The target was a DUF7281 domain-containing protein from Variovorax, possibly a single domain of it. Its binding site was a mostly helical surface bordered by loops, and the binder was a nanobody.

Target sequence: MPYEVLLVCENLEPLLQLHEFTWLNEHVKGRPCMAIYRGGPRLFGTDAAARLLAHDDRPTLAFFDFDPKGLSMAASLPRREAVCLPPWPALREAVLAQKRTHLYTNSYQHSSAHLDAVDDASITLAWGRLRSLATGLNQEGFPR

Starting nanobody: EVQLVESGGGLVQAGGSLRLSCVASGIIVRIKSMAWYRQPPGNERDWVATIFKENTKYADSVKGRFTVSRDNAKNTLYLQMNSLEPEDTATYYCWDYFLQIWGQGTLVTVSS

This is the structural model for those sequences.
Amino acid sequence: MPYEVLLVCENLEPLLQLHEFTWLNEHVKGRPCMAIYRGGPRLFGTDAAARLLAHDDRPTLAFFDFDPKGLSMAASLPRREAVCLPPWPALREAVLAQKRTHLYTNSYQHSSAHLDAVDDASITLAWGRLRSLATGLNQEGFPR
Amino acid sequence: EVQLVESGGGLVQAGGSLRLSCVASGIIVRIKSMAWYRQPPGNERDWVATIFKENTKYADSVKGRFTVSRDNAKNTLYLQMNSLEPEDTATYYCWDYFLQIWGQGTLVTVSS
Repeated sequence: MPYEVLLVCENLEPLLQLHEFTWLNEHVKGRPCMAIYRGGPRLFGTDAAARLLAHDDRPTLAFFDFDPKGLSMAASLPRREAVCLPPWPALREAVLAQKRTHLYTNSYQHSSAHLDAVDDASITLAWGRLRSLATGLNQEGFPR
Repeated sequence: EVQLVESGGGLVQAGGSLRLSCVASGIIVRIKSMAWYRQPPGNERDWVATIFKENTKYADSVKGRFTVSRDNAKNTLYLQMNSLEPEDTATYYCWDYFLQIWGQGTLVTVSS
């Protein structure tokens, strides 16, 4: 079956459980979707996923952690149509409840200059929200 | 396998200039966001400059002296360094924000 959009997922467990994230359809919009596992930098650089992203023409959806690193990767994703995050009220509540501050602090120094330079409205909005909380959330912790 | 390869480092007298290059190999990808970092001897890596599309940002210590630019046709990131000072002595690394990889670095030594 041909697909119309590529969903790029950072982590394997959320990829295997995609059906649980019902809010994803707000970004997929009922289109035939191919979901691919990005993996770590070393795997990605040698994997078919990187080659597909380099040569495919279809739009992409970024499904990454809610932290400075995840937003940096989303900002750089080729042909990105959307940053896939839960609706803000639910995301904010989950971030505050789970208190994974290290996700923010660990990647802030590597990512903040990049995110400050980005002129993409969806990234700028997410970055502002992330900074206001100074705490991130991994995909496994996202509300369903 | 994708690699970032820096070049153009060397020994230069204070007040001089150098141009560093960073070439991405292995995958032909349109590079959106990249950066230069530097690691002075015995110190941690410090952010130098970032480019995203047409937007650039610089560390305060290099503003007005360093210029980051990009040639998308050659998949190459550049750092033009002018008015070099001994404090600019470091190994310079390029970084790709999407691939999340470092280059191997190129050494710049600025003599007084």

All structures and outcomes here were predicted, with no affinity measurements behind them. Residues are numbered sequentially along each chain, not by an antibody scheme.

In the starting model, CDR3 residue F98 lay against target L53, M73, S76 and L77, while CDR1 reached target S76 and H114. CDR2 covered the target from H114 to V118, and framework residues met target H110 and A113. Each variant was made from, and compared with, the best design so far, called the baseline.

K32L replaced a CDR1 lysine that rested on target S76. The change was predicted to be harmless but no better, and it was not kept. The leucine touched target P78 instead; binder K57 gained a salt bridge with target D116, while F98 lost target M73. These shifts may have cancelled out.

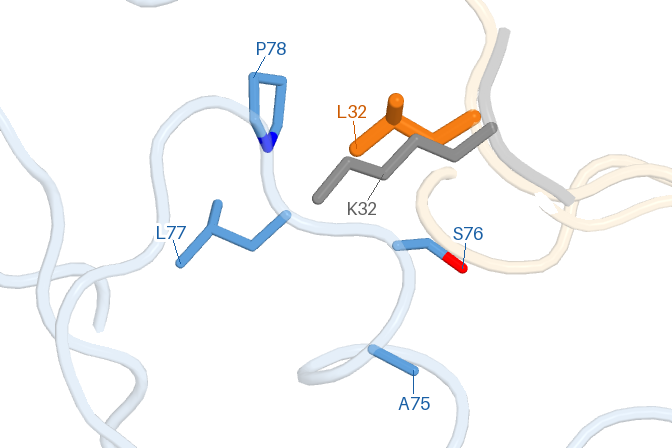
K32L beside target S76 and P78, with the old side chain gray, the new one orange and target residues blue. Dashes in these pictures mark polar contacts in a single prediction; a bond that most other predictions lack is treated as absent in the text.

V29S+N55R+L99N changed an asparagine hydrogen-bonded to the backbone of target A117, along with V29 and L99, which grazed target A54 and R38, respectively. The variant came out far behind in the prediction. R55 lay against target D119 without the backbone bond, and binder K57 lost target D116. Those losses may have mattered, though no change was tested alone.

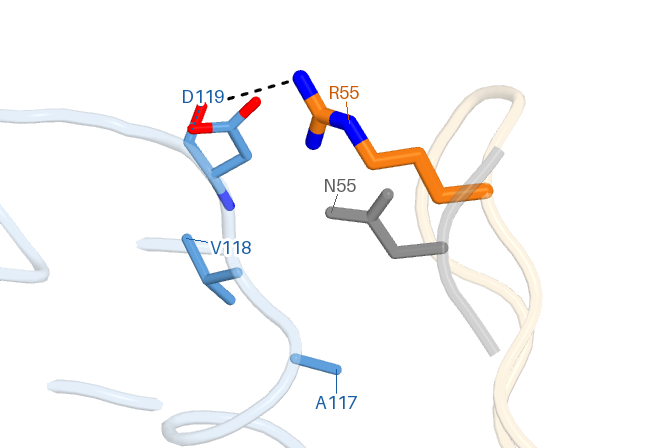
N55R beside target A117, V118 and D119.

W95H+F98Y altered two CDR3 aromatics. W95 only brushed target H110, whereas F98 occupied the patch around target L53 and L77 and hydrogen-bonded through its backbone to target R38. The predicted effect was positive, and the variant became the baseline. H95 had no lasting contact. Y98 kept the bond and most of the packing, trading target M73 for R38. Tyrosine plausibly suited a greasy patch with a polar rim, but either change could have supplied the gain.

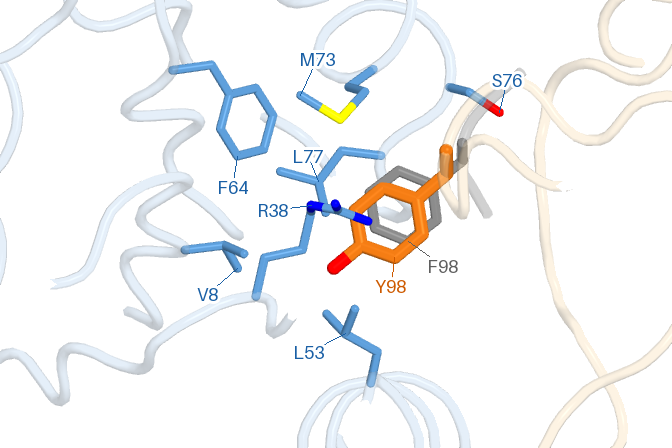
F98Y among target R38, L53, M73, S76 and L77.

F52L exchanged a CDR2 ring that by then lay against target V118 and D119. This was computed to be favorable and was carried forward. L52 settled on target A117, although backbone hydrogen bonds from binder E1 and V2 to target D47, and from S33 to target S76, disappeared. The smaller hydrophobic side chain may have fitted this helix end more comfortably.

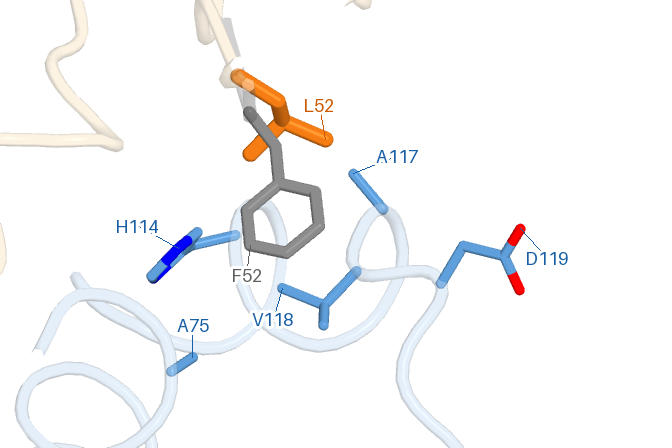
F52L beside target A117, V118 and D119.

In R30L+K32N+Q100N, the old R30 sat near the like-charged target R79, K32 skimmed target A75 through P78, and Q100 leaned on target K69 and M73. The variant underperformed badly in silico. L30 met target A50, L53 and A54, and N32 bonded to the backbone of target S76, but the shorter N100 no longer reached target M73. Binder V29, L52 and Y98 also lost packing, suggesting that the new contacts came at the expense of existing ones.

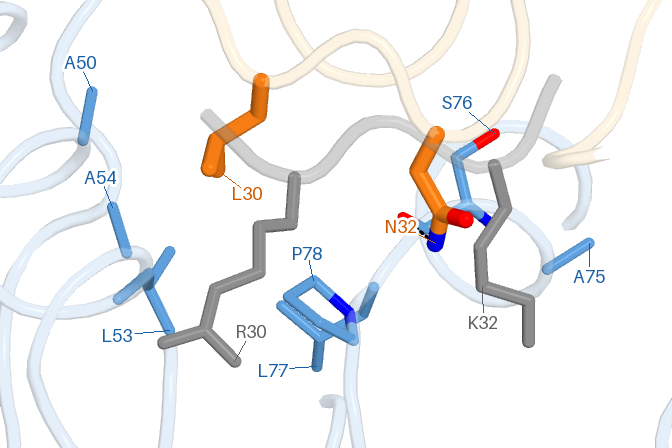
R30L and K32N with target A50, L53, A54 and S76.

I28L+L52Y changed an isoleucine at the fringe of target A54 and the leucine on target A117. The predicted effect was negative. Position 28 remained marginal, while Y52 shifted to target V118 and binder R45 lost its backbone bond to target Q109. This fitted a preference for leucine over a ring at 52, though I28L could have contributed.

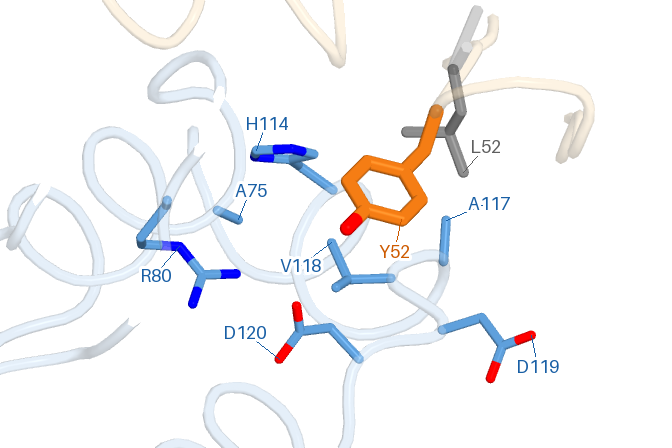
L52Y near target A117, V118 and D119.

G26E+N55K placed charges at two positions that had no stable contact in the baseline. The pair came out about level in the prediction and was not adopted. K55 hydrogen-bonded to the backbone of target A117, and binder E1 and V2 regained their bonds to target D47. E26, however, sat near that same aspartate, where repulsion may have offset the gains.

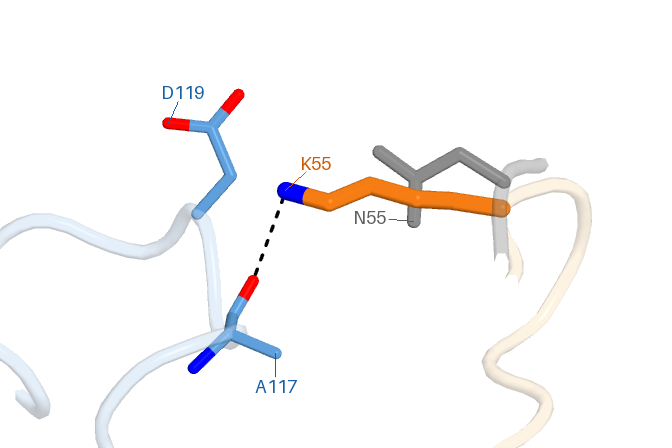
N55K beside target A117 and D119.

R30F+Y98V replaced the arginine near target R79 and the tyrosine spanning target R38, L53, S76 and L77. It was computed to be strongly unfavorable. F30 found no steady partner, and V98 retained only target S76 and L77. A short, beta-branched valine may have filled the patch poorly, although removing R30 could also have been costly.

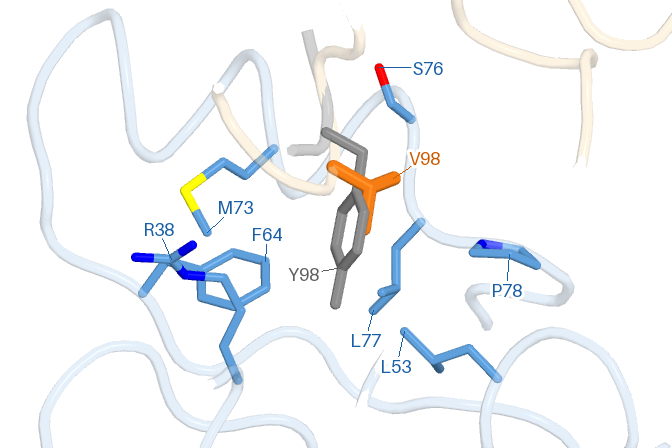
Y98V among target R38, L53, S76 and L77.

S33L+Y97R+Y98W changed that tyrosine together with S33, hydrogen-bonded to target S76 and H114, and Y97, which rested on target H114. The combination was predicted to be very harmful. No reliable binding pose emerged, so new contacts could not be read. Losing the serine hydroxyl and crowding the center of the interface were plausible causes.

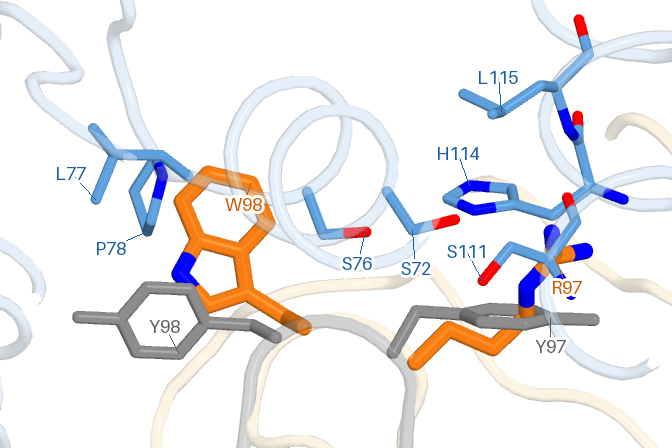
Y98W and Y97R laid onto the earlier design's pose, near target S76, L77 and H114.

Y98D changed only the tyrosine lying across target R38, L53, S76 and L77. It fell far behind in the prediction, and the nanobody could not be placed with confidence. Even with target R38 nearby, a short carboxylate was probably ill suited to a leucine-lined patch, where it would shed water and offer little packing in return.

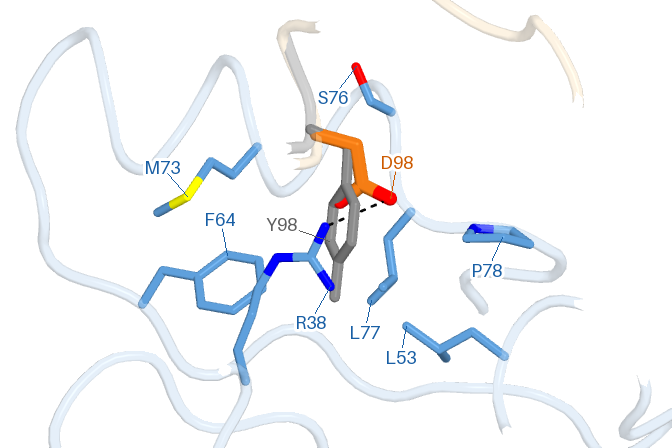
Y98D with target R38, L53, F64 and L77.

I28V+L52Y+Y98F altered the light contact with target A54, the leucine on target A117 and the central tyrosine beside target R38. This variant underperformed in silico. F98 preserved the tyrosine's contacts and added target V8, whereas Y52 moved to target V118 and D119, and binder R45 again lost target Q109. L52Y was the likeliest cause, having appeared in an earlier setback, but it was not isolated.

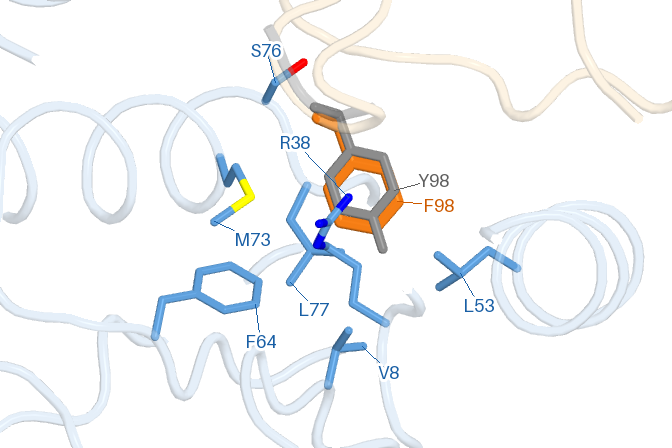
Y98F among target V8, R38, L53 and L77.

L52A+Y97M+L99R replaced the side chains resting on target A117 and H114, plus a leucine that brushed target R38 and P41. The predicted effect was strongly negative, with no dependable pose. Reduced packing at 52 and 97, or a new positive charge near target R38, could have been responsible.

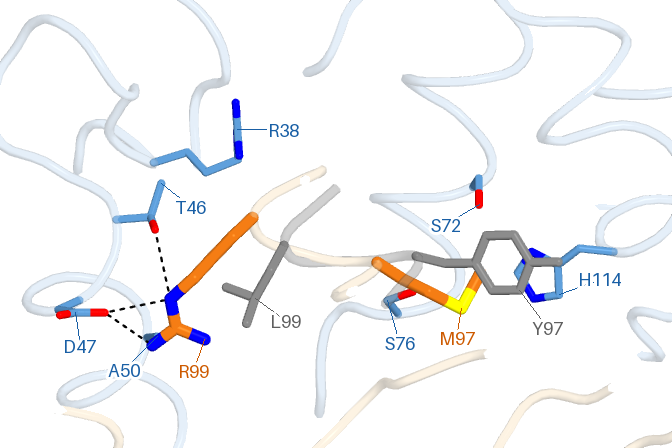
Y97M and L99R with target R38, D47, S76 and H114.

R30F+S33V+Q100L made three polar residues hydrophobic: R30 near target R79, S33 bonded to target S76 and H114, and Q100 against target K69 and M73. The result was computed to be highly unfavorable. The model offered no trustworthy arrangement to inspect, but greasy side chains may have been a poor match for these largely polar neighbors.

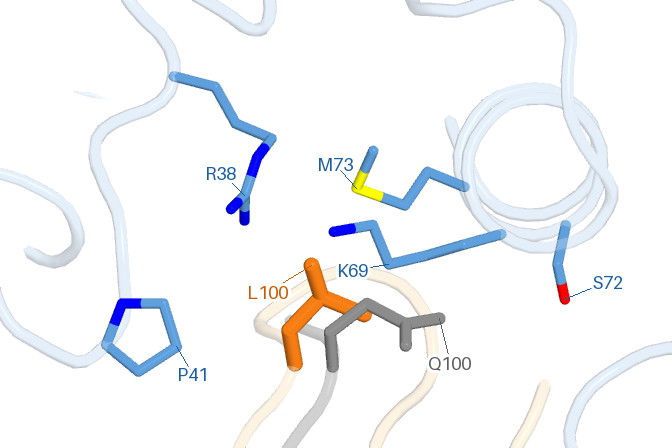
Q100L near target K69, S72 and M73.

Y98S+L99Q+I101V changed the central tyrosine, the leucine skimming target R38 and P41, and an isoleucine packed against target P41. In silico it underperformed by a wide margin, and its placement was uncertain. All three changes removed hydrophobic surface from CDR3, probably leaving too little to seat the loop.

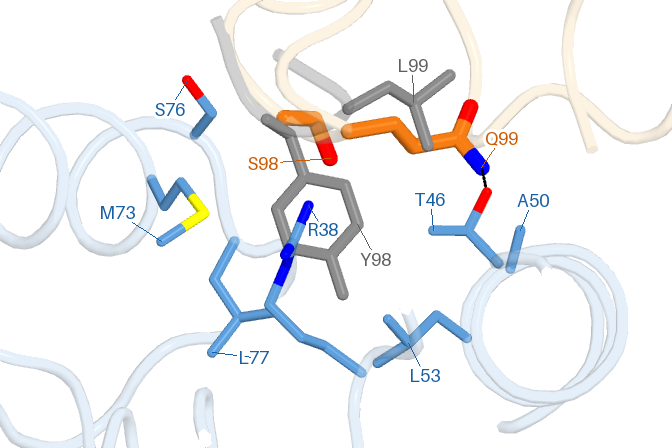
Y98S and L99Q with target R38, A50, L53 and L77.

G26E alone added a side chain where CDR1 had no steady contact. It was predicted to be neutral, so the baseline stood. E26 formed a salt bridge with target R51 but also lay near target D47, and attraction and repulsion may have balanced.

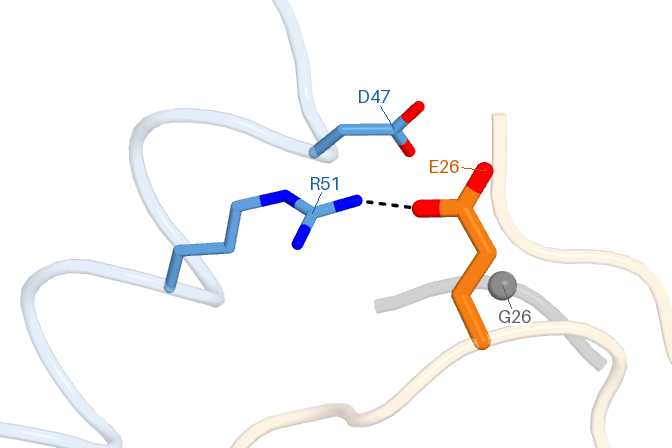
G26E beside target D47 and R51.

G26E+N55K+K57V combined changes at two unengaged positions with replacement of a lysine resting on target A117. It came out ahead in the prediction and became the baseline. E26 had no stable contact, K55 bonded to the backbone of target A117, and both K55 and V57 packed against that alanine. Binder E1 and V2 bonded to target D47 again. Since G26E+N55K had been level, K57V appeared to make the difference in this combination, perhaps because a compact, uncharged valine suited the alanine and avoided a second lysine beside K55.

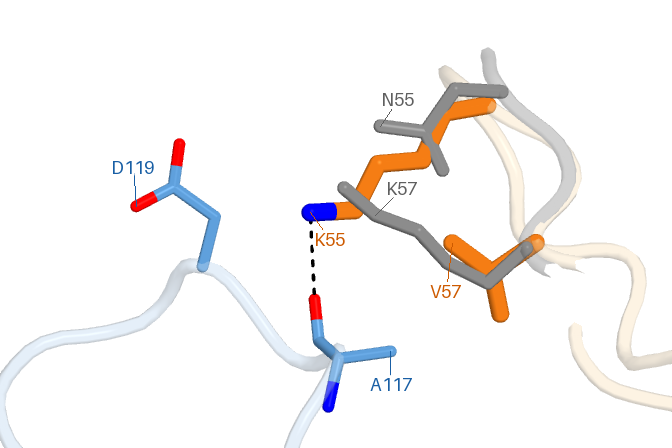
K57V and N55K beside target A117 and D119.

Y98L put an aliphatic side chain in place of the ring contacting target R38, L53, S76 and L77. The predicted effect was negligible, and tyrosine was retained. L98 kept only target S76 and L77, just as valine had, so contacts alone did not explain the tolerance. Leucine may have supplied enough hydrophobic bulk, at least on this baseline.

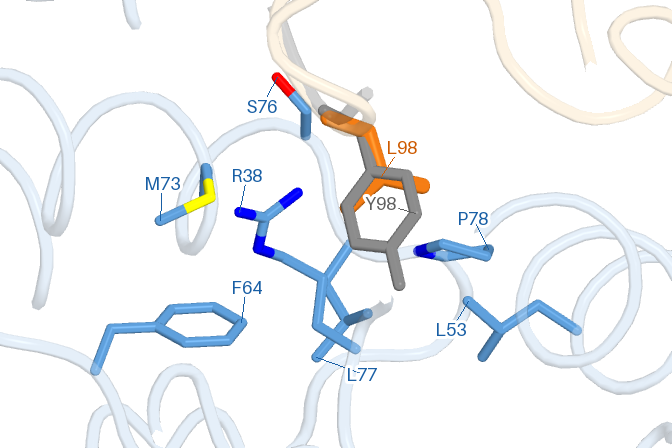
Y98L among target R38, L53, S76 and L77.

The best design overall carried G26E+F52L+N55K+K57V+W95H+F98Y. It came out far ahead of the start in the prediction, with a confidently modelled interface.

Final nanobody: EVQLVESGGGLVQAGGSLRLSCVASEIIVRIKSMAWYRQPPGNERDWVATILKEKTVYADSVKGRFTVSRDNAKNTLYLQMNSLEPEDTATYYCHDYYLQIWGQGTLVTVSS

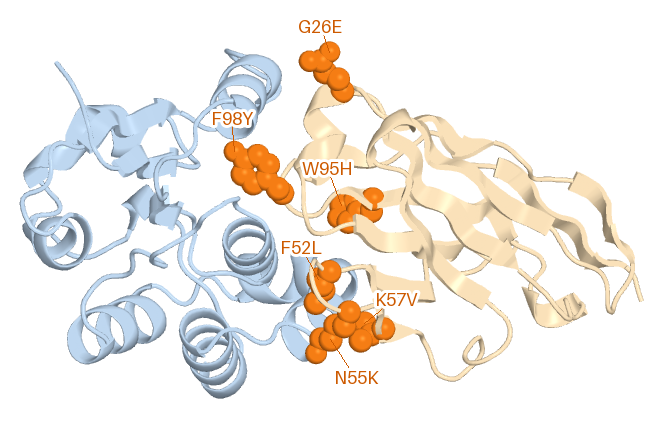
The final complex, with the target pale blue, the binder pale orange and side chains that differ from the start as orange spheres.

The predictions favored a binder with a sizeable hydrophobic residue at 98, facing the patch around target L53, S76 and L77. Tyrosine served, phenylalanine made similar contacts and leucine was tolerated. Around it, the best design kept aromatic Y97 on target H114, polar Q100 along target K69 and M73, small S33 at target S76, and framework aromatics on target H110 and A113. At target A117, the preferred arrangement was leucine at 52 and valine at 57, with K55 bonding to the target backbone. Glutamate at 26 brought no predicted benefit alone.

The clearest thing to avoid was aspartate at 98, and a ring at 52 was also disfavored. Variants with valine, serine or tryptophan at 98, or with replacements at 30, 33, 97, 99 or 100, were all computed to be much worse, although those changes came in combinations and their separate costs remained unknown.